The target is a PAS domain-containing protein from Geovibrionaceae.

Target sequence: METAVQKTREEVVEAFRMMWGTYPAPVMLITYKHEIVAVNELCASYGTPLGVKCSSLGEAGSHSHCVAAEARRSGKPARKVCYVPSMDMVYDGYWIPVEGEYMIHFGNDITEHVDAERYKNLR

Starting minibinder, the first reference: GERVSRARLREILRRAGFSEVHLEMLLAEGFARFRREGIAEDPDNVFRSEAAKERYVEEAGREHERAIERIERELAQ

Structure prediction before any mutation:
Amino acid sequence: METAVQKTREEVVEAFRMMWGTYPAPVMLITYKHEIVAVNELCASYGTPLGVKCSSLGEAGSHSHCVAAEARRSGKPARKVCYVPSMDMVYDGYWIPVEGEYMIHFGNDITEHVDAERYKNLR
Amino acid sequence: GERVSRARLREILRRAGFSEVHLEMLLAEGFARFRREGIAEDPDNVFRSEAAKERYVEEAGREHERAIERIERELAQ
Repeated sequence: METAVQKTREEVVEAFRMMWGTYPAPVMLITYKHEIVAVNELCASYGTPLGVKCSSLGEAGSHSHCVAAEARRSGKPARKVCYVPSMDMVYDGYWIPVEGEYMIHFGNDITEHVDAERYKNLR
Repeated sequence: GERVSRARLREILRRAGFSEVHLEMLLAEGFARFRREGIAEDPDNVFRSEAAKERYVEEAGREHERAIERIERELAQ
């Protein structure tokens, strides 16, 4: 029987779309196992697939998996500045646990506010 | 334009399964506070200056608030 799980997932996805759907930064709803369940409109425009792990999206050089795992284990929000080589972007990234074993992965492009050489040298 | 109240938006999201902690983080003041504190405590300061850091925090907060207001207007229709 999957009734309770499916019902909860649909409610979380609906709330995600209401809150984040047109948000002007890329936002993903992911499971605690890092499966991408939903993405907002901006994130979808980048071609972000559903049903795959977010690690498969090529965020090379970032420690995003470790930070997301920390947020999952602690039940508290976590923050990490990440570099996305494919977009040449420095990203102030957040992982926010929500009810039902989901997380919001959200962030802002901060490239214009940072010293990009400092971040690239720090990895 | 008409907007649903912040209290009504909060109730809609709560019924959809968002916890009070998550709602506080998303609805402006809680998220702005979390971002400001996280940046201030970050040992890996990548910002080119303190002014750039403060500008980002202020701009991100305003952008988030505008996004929430947009949602409130959309839900009123």

None of these binders was made or tested; all structures and binding effects are predictions.

## Mutant 1

Problem: Binder Phe34 rests against target Pro77, Ala78, Arg79 and Tyr94, while binder Glu74 makes no lasting contact. What does Phe34Trp/Glu74Asn do?

Solution: Predicted binding is essentially unchanged, so the reference stays. Tryptophan meets the same partners and asparagine finds none, suggesting the larger ring fits but adds little.

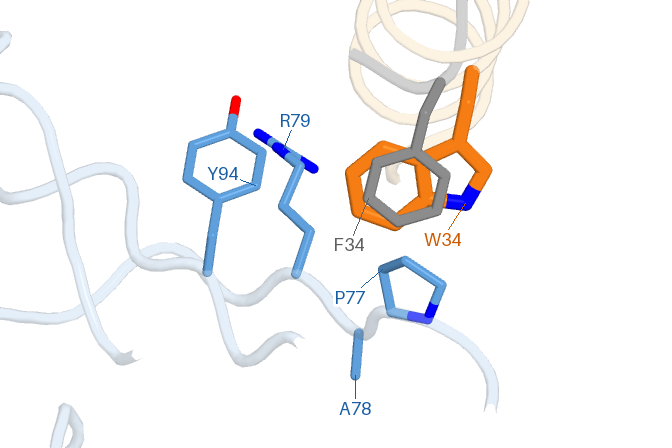
Phe34Trp (old side chain gray, new orange) beside target Pro77, Ala78, Arg79 and Tyr94 (blue). Here and below, any dashes link polar atoms that lie close in one sampled model; some don't hold up in repeat predictions, and the text doesn't count them.

## Mutant 2

Problem: The binder's loop residue Val46 touches target Val114, Asp115 and Tyr119. On binder helix 4, Glu63 grazes target Pro24 and His64 hydrogen-bonds to target Tyr23. How does Val46Ala/Glu63Tyr/His64Met fare?

Solution: Predicted binding is improved, and this becomes the reference. Alanine keeps the backbone bond to target Asp115 and adds one to Tyr119. Tyrosine covers target Pro24, and methionine lies against target Trp20 and Tyr23. Extra nonpolar contact may help, though no single mutation can be credited.

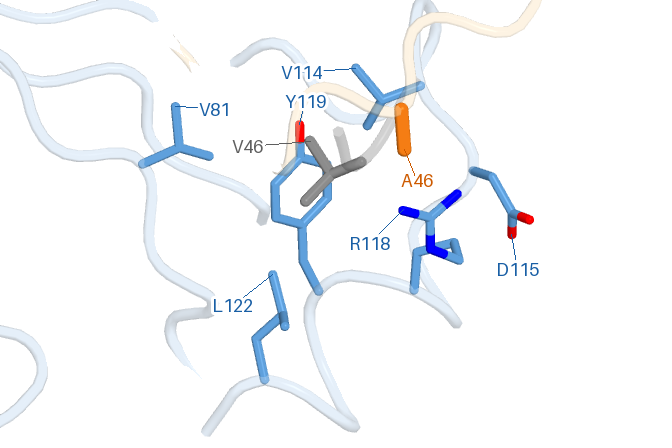
Val46Ala with target Val114, Asp115, Arg118 and Tyr119.

## Mutant 3

Problem: His22, on binder helix 2, contacts target Met19, Ile96 and Ile104 and hydrogen-bonds to the Pro97 backbone. What follows from His22Glu?

Solution: A large predicted loss. The binder cannot be placed reliably, plausibly because burying a charge among nonpolar residues is costly.

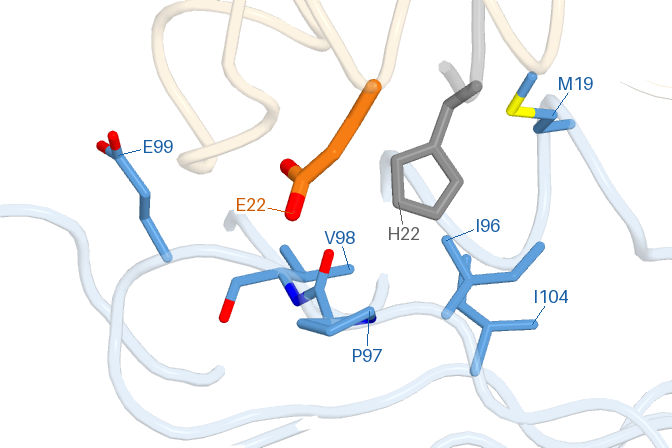
His22Glu with target Met19, Ile96, Pro97 and Ile104.

## Mutant 4

Problem: Phe18 reaches from a binder loop to target Ala15, Phe16, Met19, Val98 and Ile104. What about Phe18Val?

Solution: Predicted binding is sharply reduced. Valine only brushes target Ala15 and Met19, and is probably too short to fill this hydrophobic pocket.

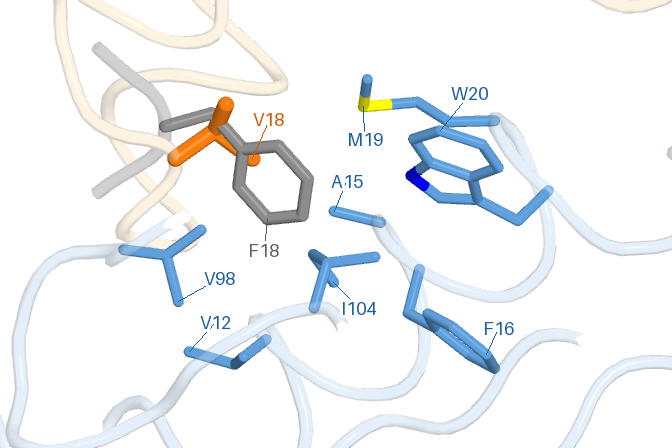
Phe18Val among target Ala15, Phe16, Met19, Val98 and Ile104.

## Mutant 5

Problem: Binder Ile39 skims target Arg79, and binder Met64 lies against target Trp20 and Tyr23. What does Ile39Asp/Met64Val do?

Solution: It is a far poorer predicted binder, with no dependable bound structure. Valine may fall short of the rings, and both replacements tend to weaken helices, but their effects cannot be separated.

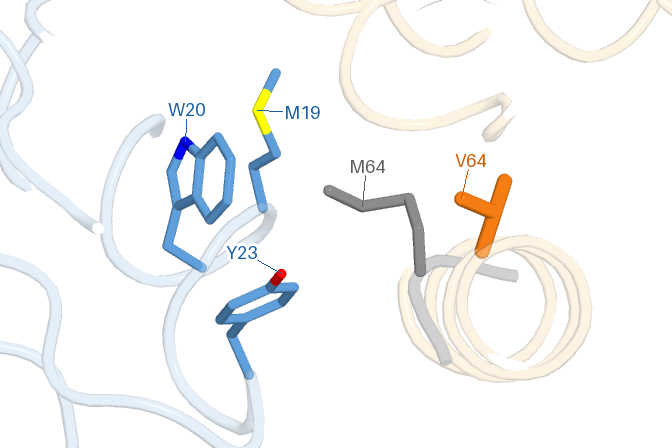
Met64Val with target Met19, Trp20 and Tyr23.

## Mutant 6

Problem: Arg35, on binder helix 3, forms a salt bridge with target Asp92 and hydrogen bonds with Tyr23, Tyr94 and Asn108. Binder Glu74 has no steady partner. How does Arg35Leu/Glu74Arg compare?

Solution: The predicted effect is positive, and both mutations enter the reference. Leucine gives up the polar bonds but stays against target Tyr94 and Phe106, while the new arginine grazes target Thr22 and Glu41. The aromatic patch may prefer an uncharged neighbor, although either mutation could be responsible.

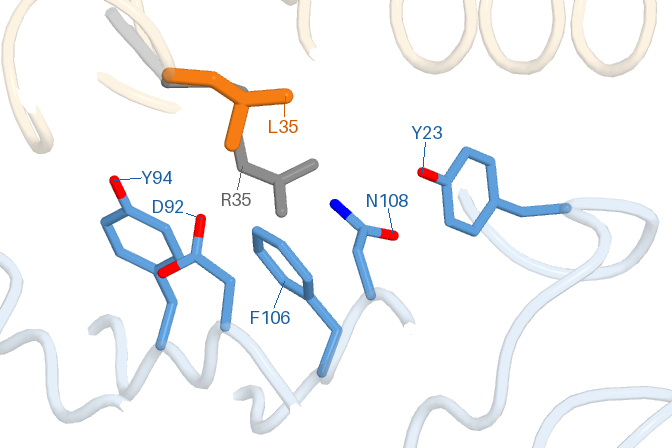
Arg35Leu with target Asp92, Tyr94, Phe106 and Asn108.

## Mutant 7

Problem: Binder Phe18 fills the pocket around target Phe16, while binder Ala67 lightly touches target Thr22 and Tyr23. What happens with Phe18Val/Ala67Asn?

Solution: Predicted binding is greatly reduced. Asparagine hydrogen-bonds to target Thr22 and the Met19 and Tyr23 backbones, but valine holds only target Met19. The new bonds apparently cannot make up for the missing ring.

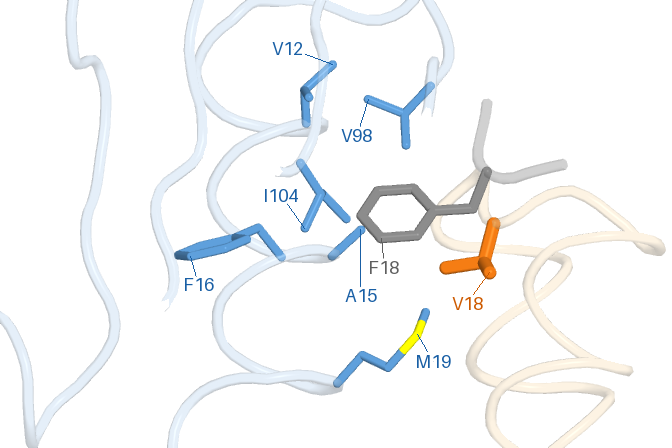
Phe18Val with target Phe16, Met19, Val98 and Ile104.

## Mutant 8

Problem: Binder Leu35 sits on target Tyr94 and Phe106, and binder Ile39 brushes target Arg79 and Tyr94. What does Leu35Tyr/Ile39Gln bring?

Solution: A large predicted loss. Tyrosine hydrogen-bonds to target Arg79, which glutamine also contacts. Leaving the aromatic patch is a possible cause.

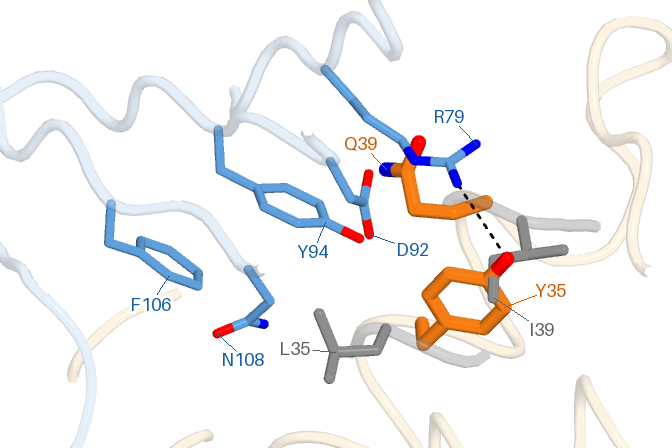
Leu35Tyr/Ile39Gln with target Arg79, Tyr94 and Phe106.

## Mutant 9

Problem: Gly38, on binder helix 3, just reaches target Arg79 and Tyr94. What is the effect of Gly38Arg?

Solution: Predicted binding is about the same, and the reference stays. Arginine leans on target Tyr94, so there seems to be room here but little to gain.

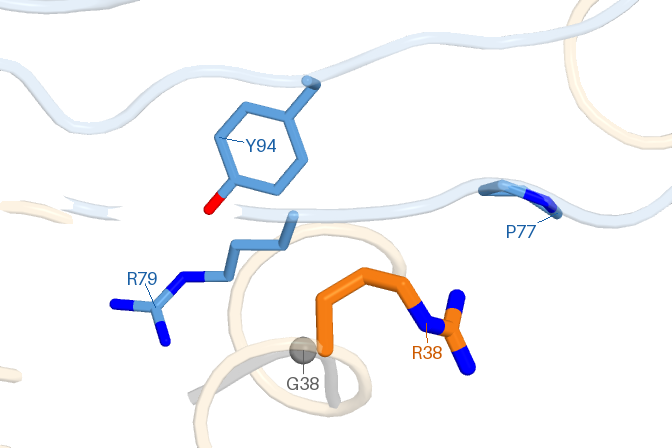
Gly38Arg with target Pro77, Arg79 and Tyr94.

## Mutant 10

Problem: Binder Phe31 contacts target Trp20, Tyr23 and Phe106. Binder Phe47 and Arg55 both meet target His113, the former also Ile110 and Val114. How does Phe31Tyr/Phe47Lys/Arg55Gly fare?

Solution: The predicted effect is strongly negative, and the binder docks differently. Tyrosine moves to target Pro77 and Ile96, while lysine and glycine hold no contact. Disturbing both patches together probably explains it.

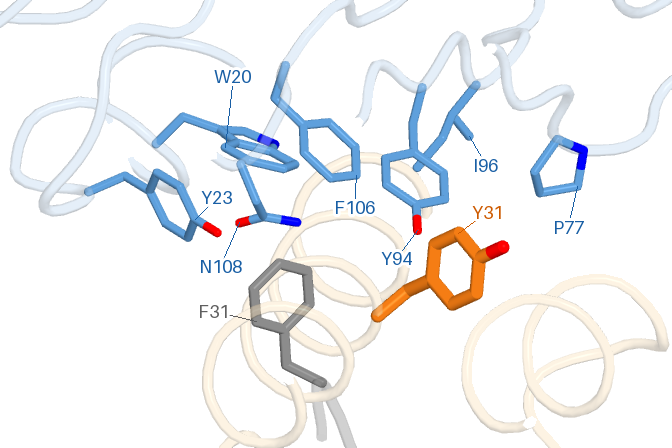
Phe31Tyr with target Trp20, Tyr23, Pro77, Ile96 and Phe106.

## Mutant 11

Problem: Binder Leu35 covers target Tyr94 and Phe106, and binder Arg70 rests on target Thr22. What about Leu35Ala/Arg70Lys?

Solution: This is a much poorer predicted binder, with an altered placement. Alanine retains only target Tyr94, and lysine has no stable partner. A methyl group may be too small to span both rings.

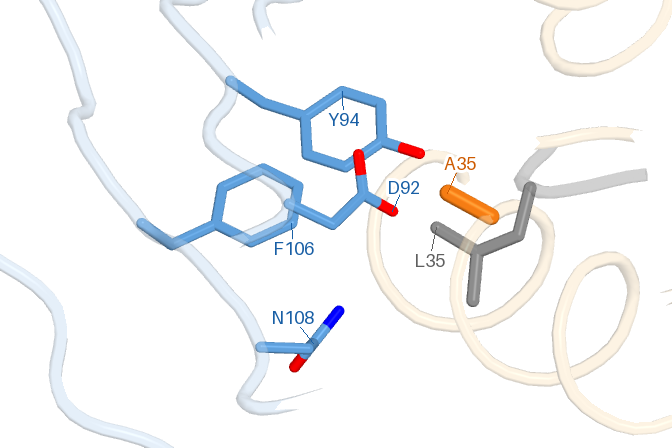
Leu35Ala with target Tyr94 and Phe106.

## Mutant 12

Problem: On binder helix 4, Tyr56 hydrogen-bonds to target Asp92 and Asn108 and lies against Ile110 and His113. Binder Leu75 grazes target Met18. What does Tyr56Lys/Leu75Phe do?

Solution: Predicted binding is sharply reduced. Lysine touches target Asn108 and His113 and bonds to the Asp109 backbone, but probably cannot replace both ring and hydroxyl. Phenylalanine settles on target Met18, which binder Leu9 and Ile12 lose, so it may contribute too.

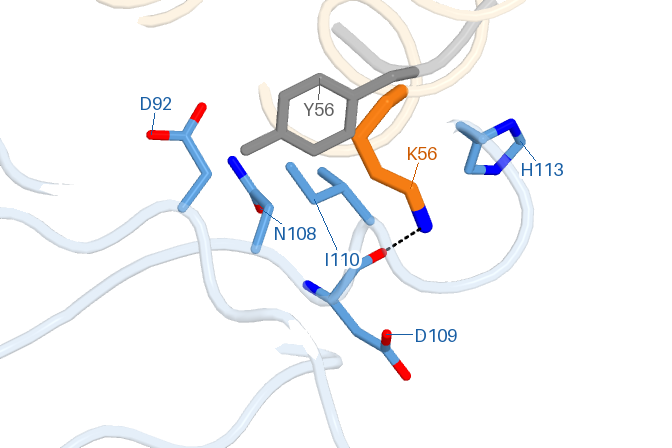
Tyr56Lys with target Asp92, Asn108, Asp109 and His113.

## Mutant 13

Problem: Ala60, on binder helix 4, lightly touches target Tyr23 and Asn108. How does Ala60Leu compare?

Solution: The predicted effect is negative. Leucine contacts both more fully, but binder Tyr56 no longer nestles against target Asp92, which suggests crowding.

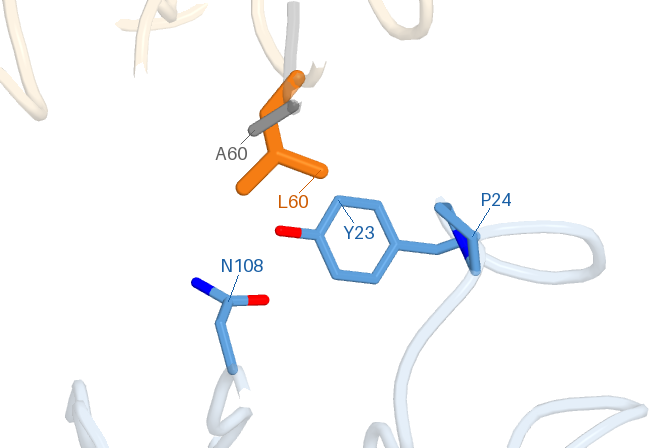
Ala60Leu with target Tyr23, Pro24 and Asn108.

## Mutant 14

Problem: Leu13, on binder helix 1, contacts target Ala15 and Met19, while binder His22 meets target Met19, Ile96 and Ile104. What follows from Leu13Val/His22Phe?

Solution: A predicted loss. Phenylalanine adds target Trp20 and Val98, but valine loses contact, and binder Leu9 and Ile12 leave target Met18. Loosening helix 1 may outweigh the new packing.

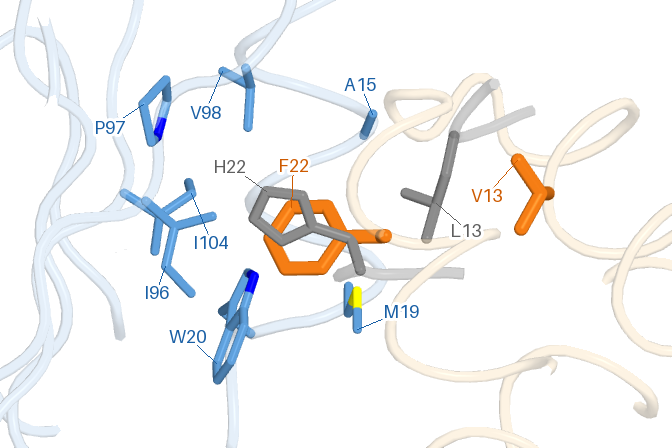
Leu13Val/His22Phe with target Ala15, Met19, Trp20 and Val98.

## Mutant 15

Problem: With binder Leu13 against target Ala15 and Met19, what does Leu13Asp do alone?

Solution: Predicted binding is reduced. Aspartate keeps only target Met19, and binder Gly17 loses its backbone bond to target Glu99. Like valine, it may be too short, and its charge likely suits this nonpolar surface poorly.

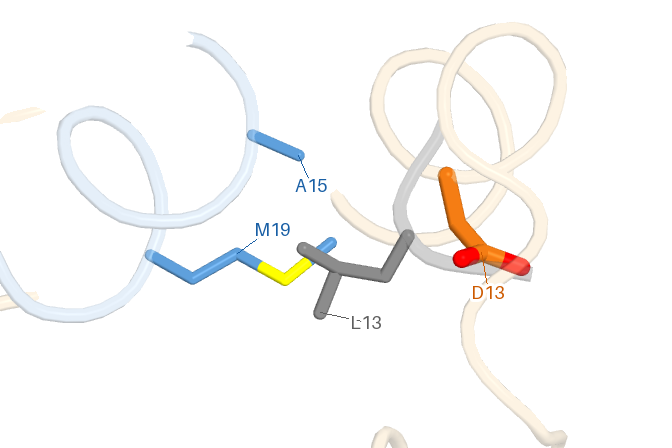
Leu13Asp with target Ala15 and Met19.

## Mutant 16

Problem: Leu27, in the loop between binder helices 2 and 3, has no lasting target contact. What happens with Leu27Asp?

Solution: It is a better predicted binder and becomes the reference. Aspartate has no target partner either, so its own contacts do not explain the gain. It may settle the loop: nearby, binder His22 regains a bond to the target Pro97 backbone, and binder Phe34 reaches target Phe106.

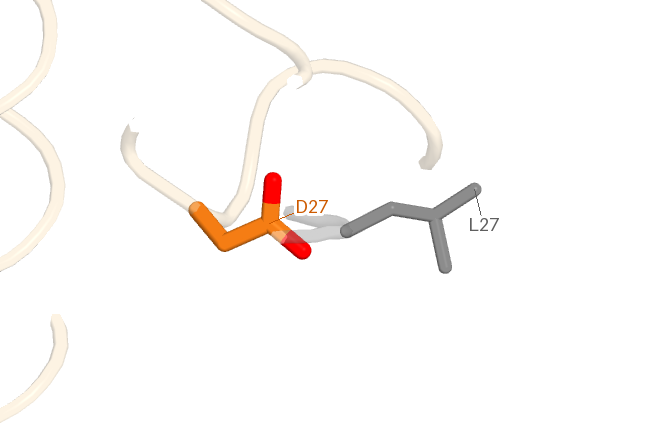
Leu27Asp, with the old binder overlaid on the new pose and no target residue near enough to draw.

## Mutant 17

Problem: The binder's loop residue Asp44 skims target Arg118 and Tyr119, and binder Arg70 hydrogen-bonds to target Thr22. How does Asp44Ala/Arg70Lys fare?

Solution: Predicted binding is roughly unchanged, so the reference stays. Alanine remains peripheral, and lysine touches target Thr22 without the bond. This tolerance points to Leu35Ala as the likelier cause of mutant 11's loss.

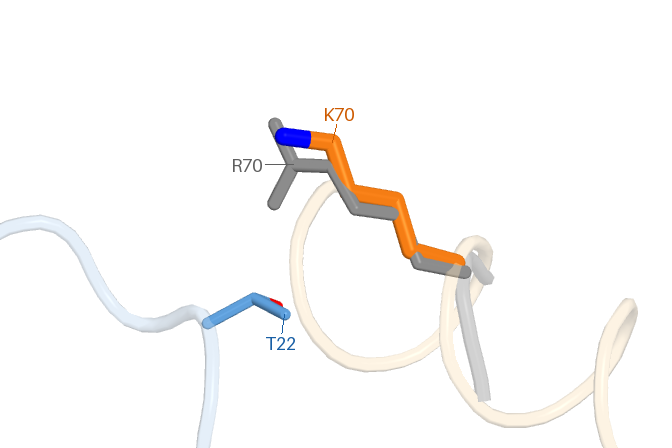
Arg70Lys with target Thr22.

## Mutant 18

Problem: Binder Phe34 contacts target Pro77, Tyr94, Ile96 and Phe106. Binder Arg48 bonds to the target backbone at His113 and Val114, and binder Ala60 grazes target Tyr23 and Asn108. What about Phe34Ile/Arg48Glu/Ala60Ile?

Solution: The predicted effect is negative. Binder Ile34 keeps only target Pro77, glutamate loses the bond to target Val114, and binder Ile60 presses on target Asn108. Lost contacts and crowding could each contribute.

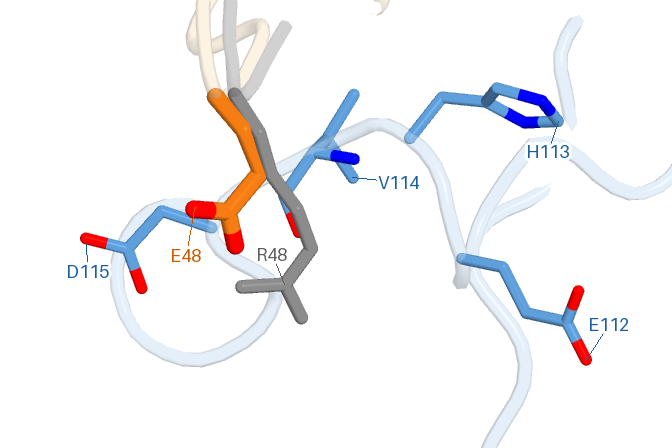
Arg48Glu with target Glu112, His113, Val114 and Asp115.

## Mutant 19

Problem: Binder Phe47 lies against target Ile110, His113 and Val114, while binder Arg55 brushes target His113. What does Phe47Ile/Arg55Phe do?

Solution: Predicted binding holds about level, and the reference stays. Both new side chains contact target His113, so the added ring may offset the removed one.

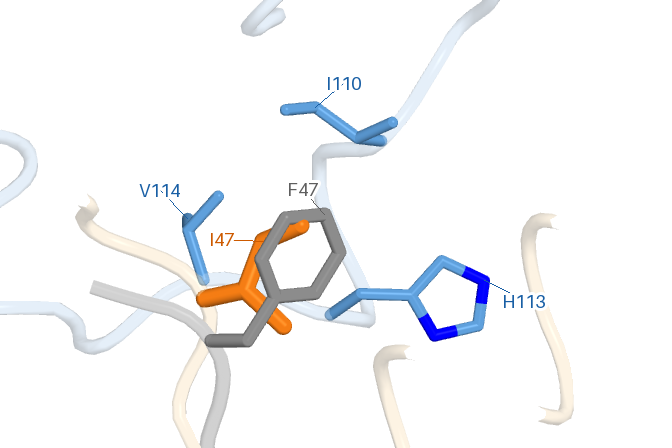
Phe47Ile with target Ile110, His113 and Val114.

## The final design

Mutant 16 is the best overall and a far better predicted binder than the start. It carries Leu27Asp/Arg35Leu/Val46Ala/Glu63Tyr/His64Met/Glu74Arg.

Final sequence: GERVSRARLREILRRAGFSEVHLEMLDAEGFARFLREGIAEDPDNAFRSEAAKERYVEEAGRYMERAIERIERRLAQ

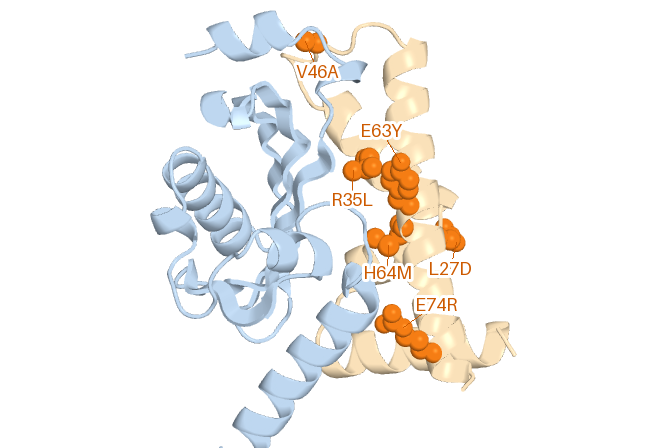
The final complex, with the target pale blue, the binder pale orange and the mutated side chains as orange spheres.

## What this target wants

The predictions favor well-fitted hydrophobic side chains. On the binder, these are Phe18 for the pocket around target Phe16 and Ile104, Leu13 for target Ala15 and Met19, and Leu35 for target Tyr94 and Phe106. They also favor binder Phe31, Phe34 and Met64 on the target's aromatic surface, and binder Tyr56 bonding to target Asp92 and Asn108. Except at positions 13 and 18, this evidence comes from combined mutations.

Elsewhere on the binder, the predictions favor histidine at 22, a small residue at 60 and aspartate at 27, outside the interface. Positions 38, 44 and 70 appear tolerant. The changes to avoid, on these predictions, are shrinking the hydrophobic anchors, adding bulk at 60, and placing an acidic side chain at 13 or 22.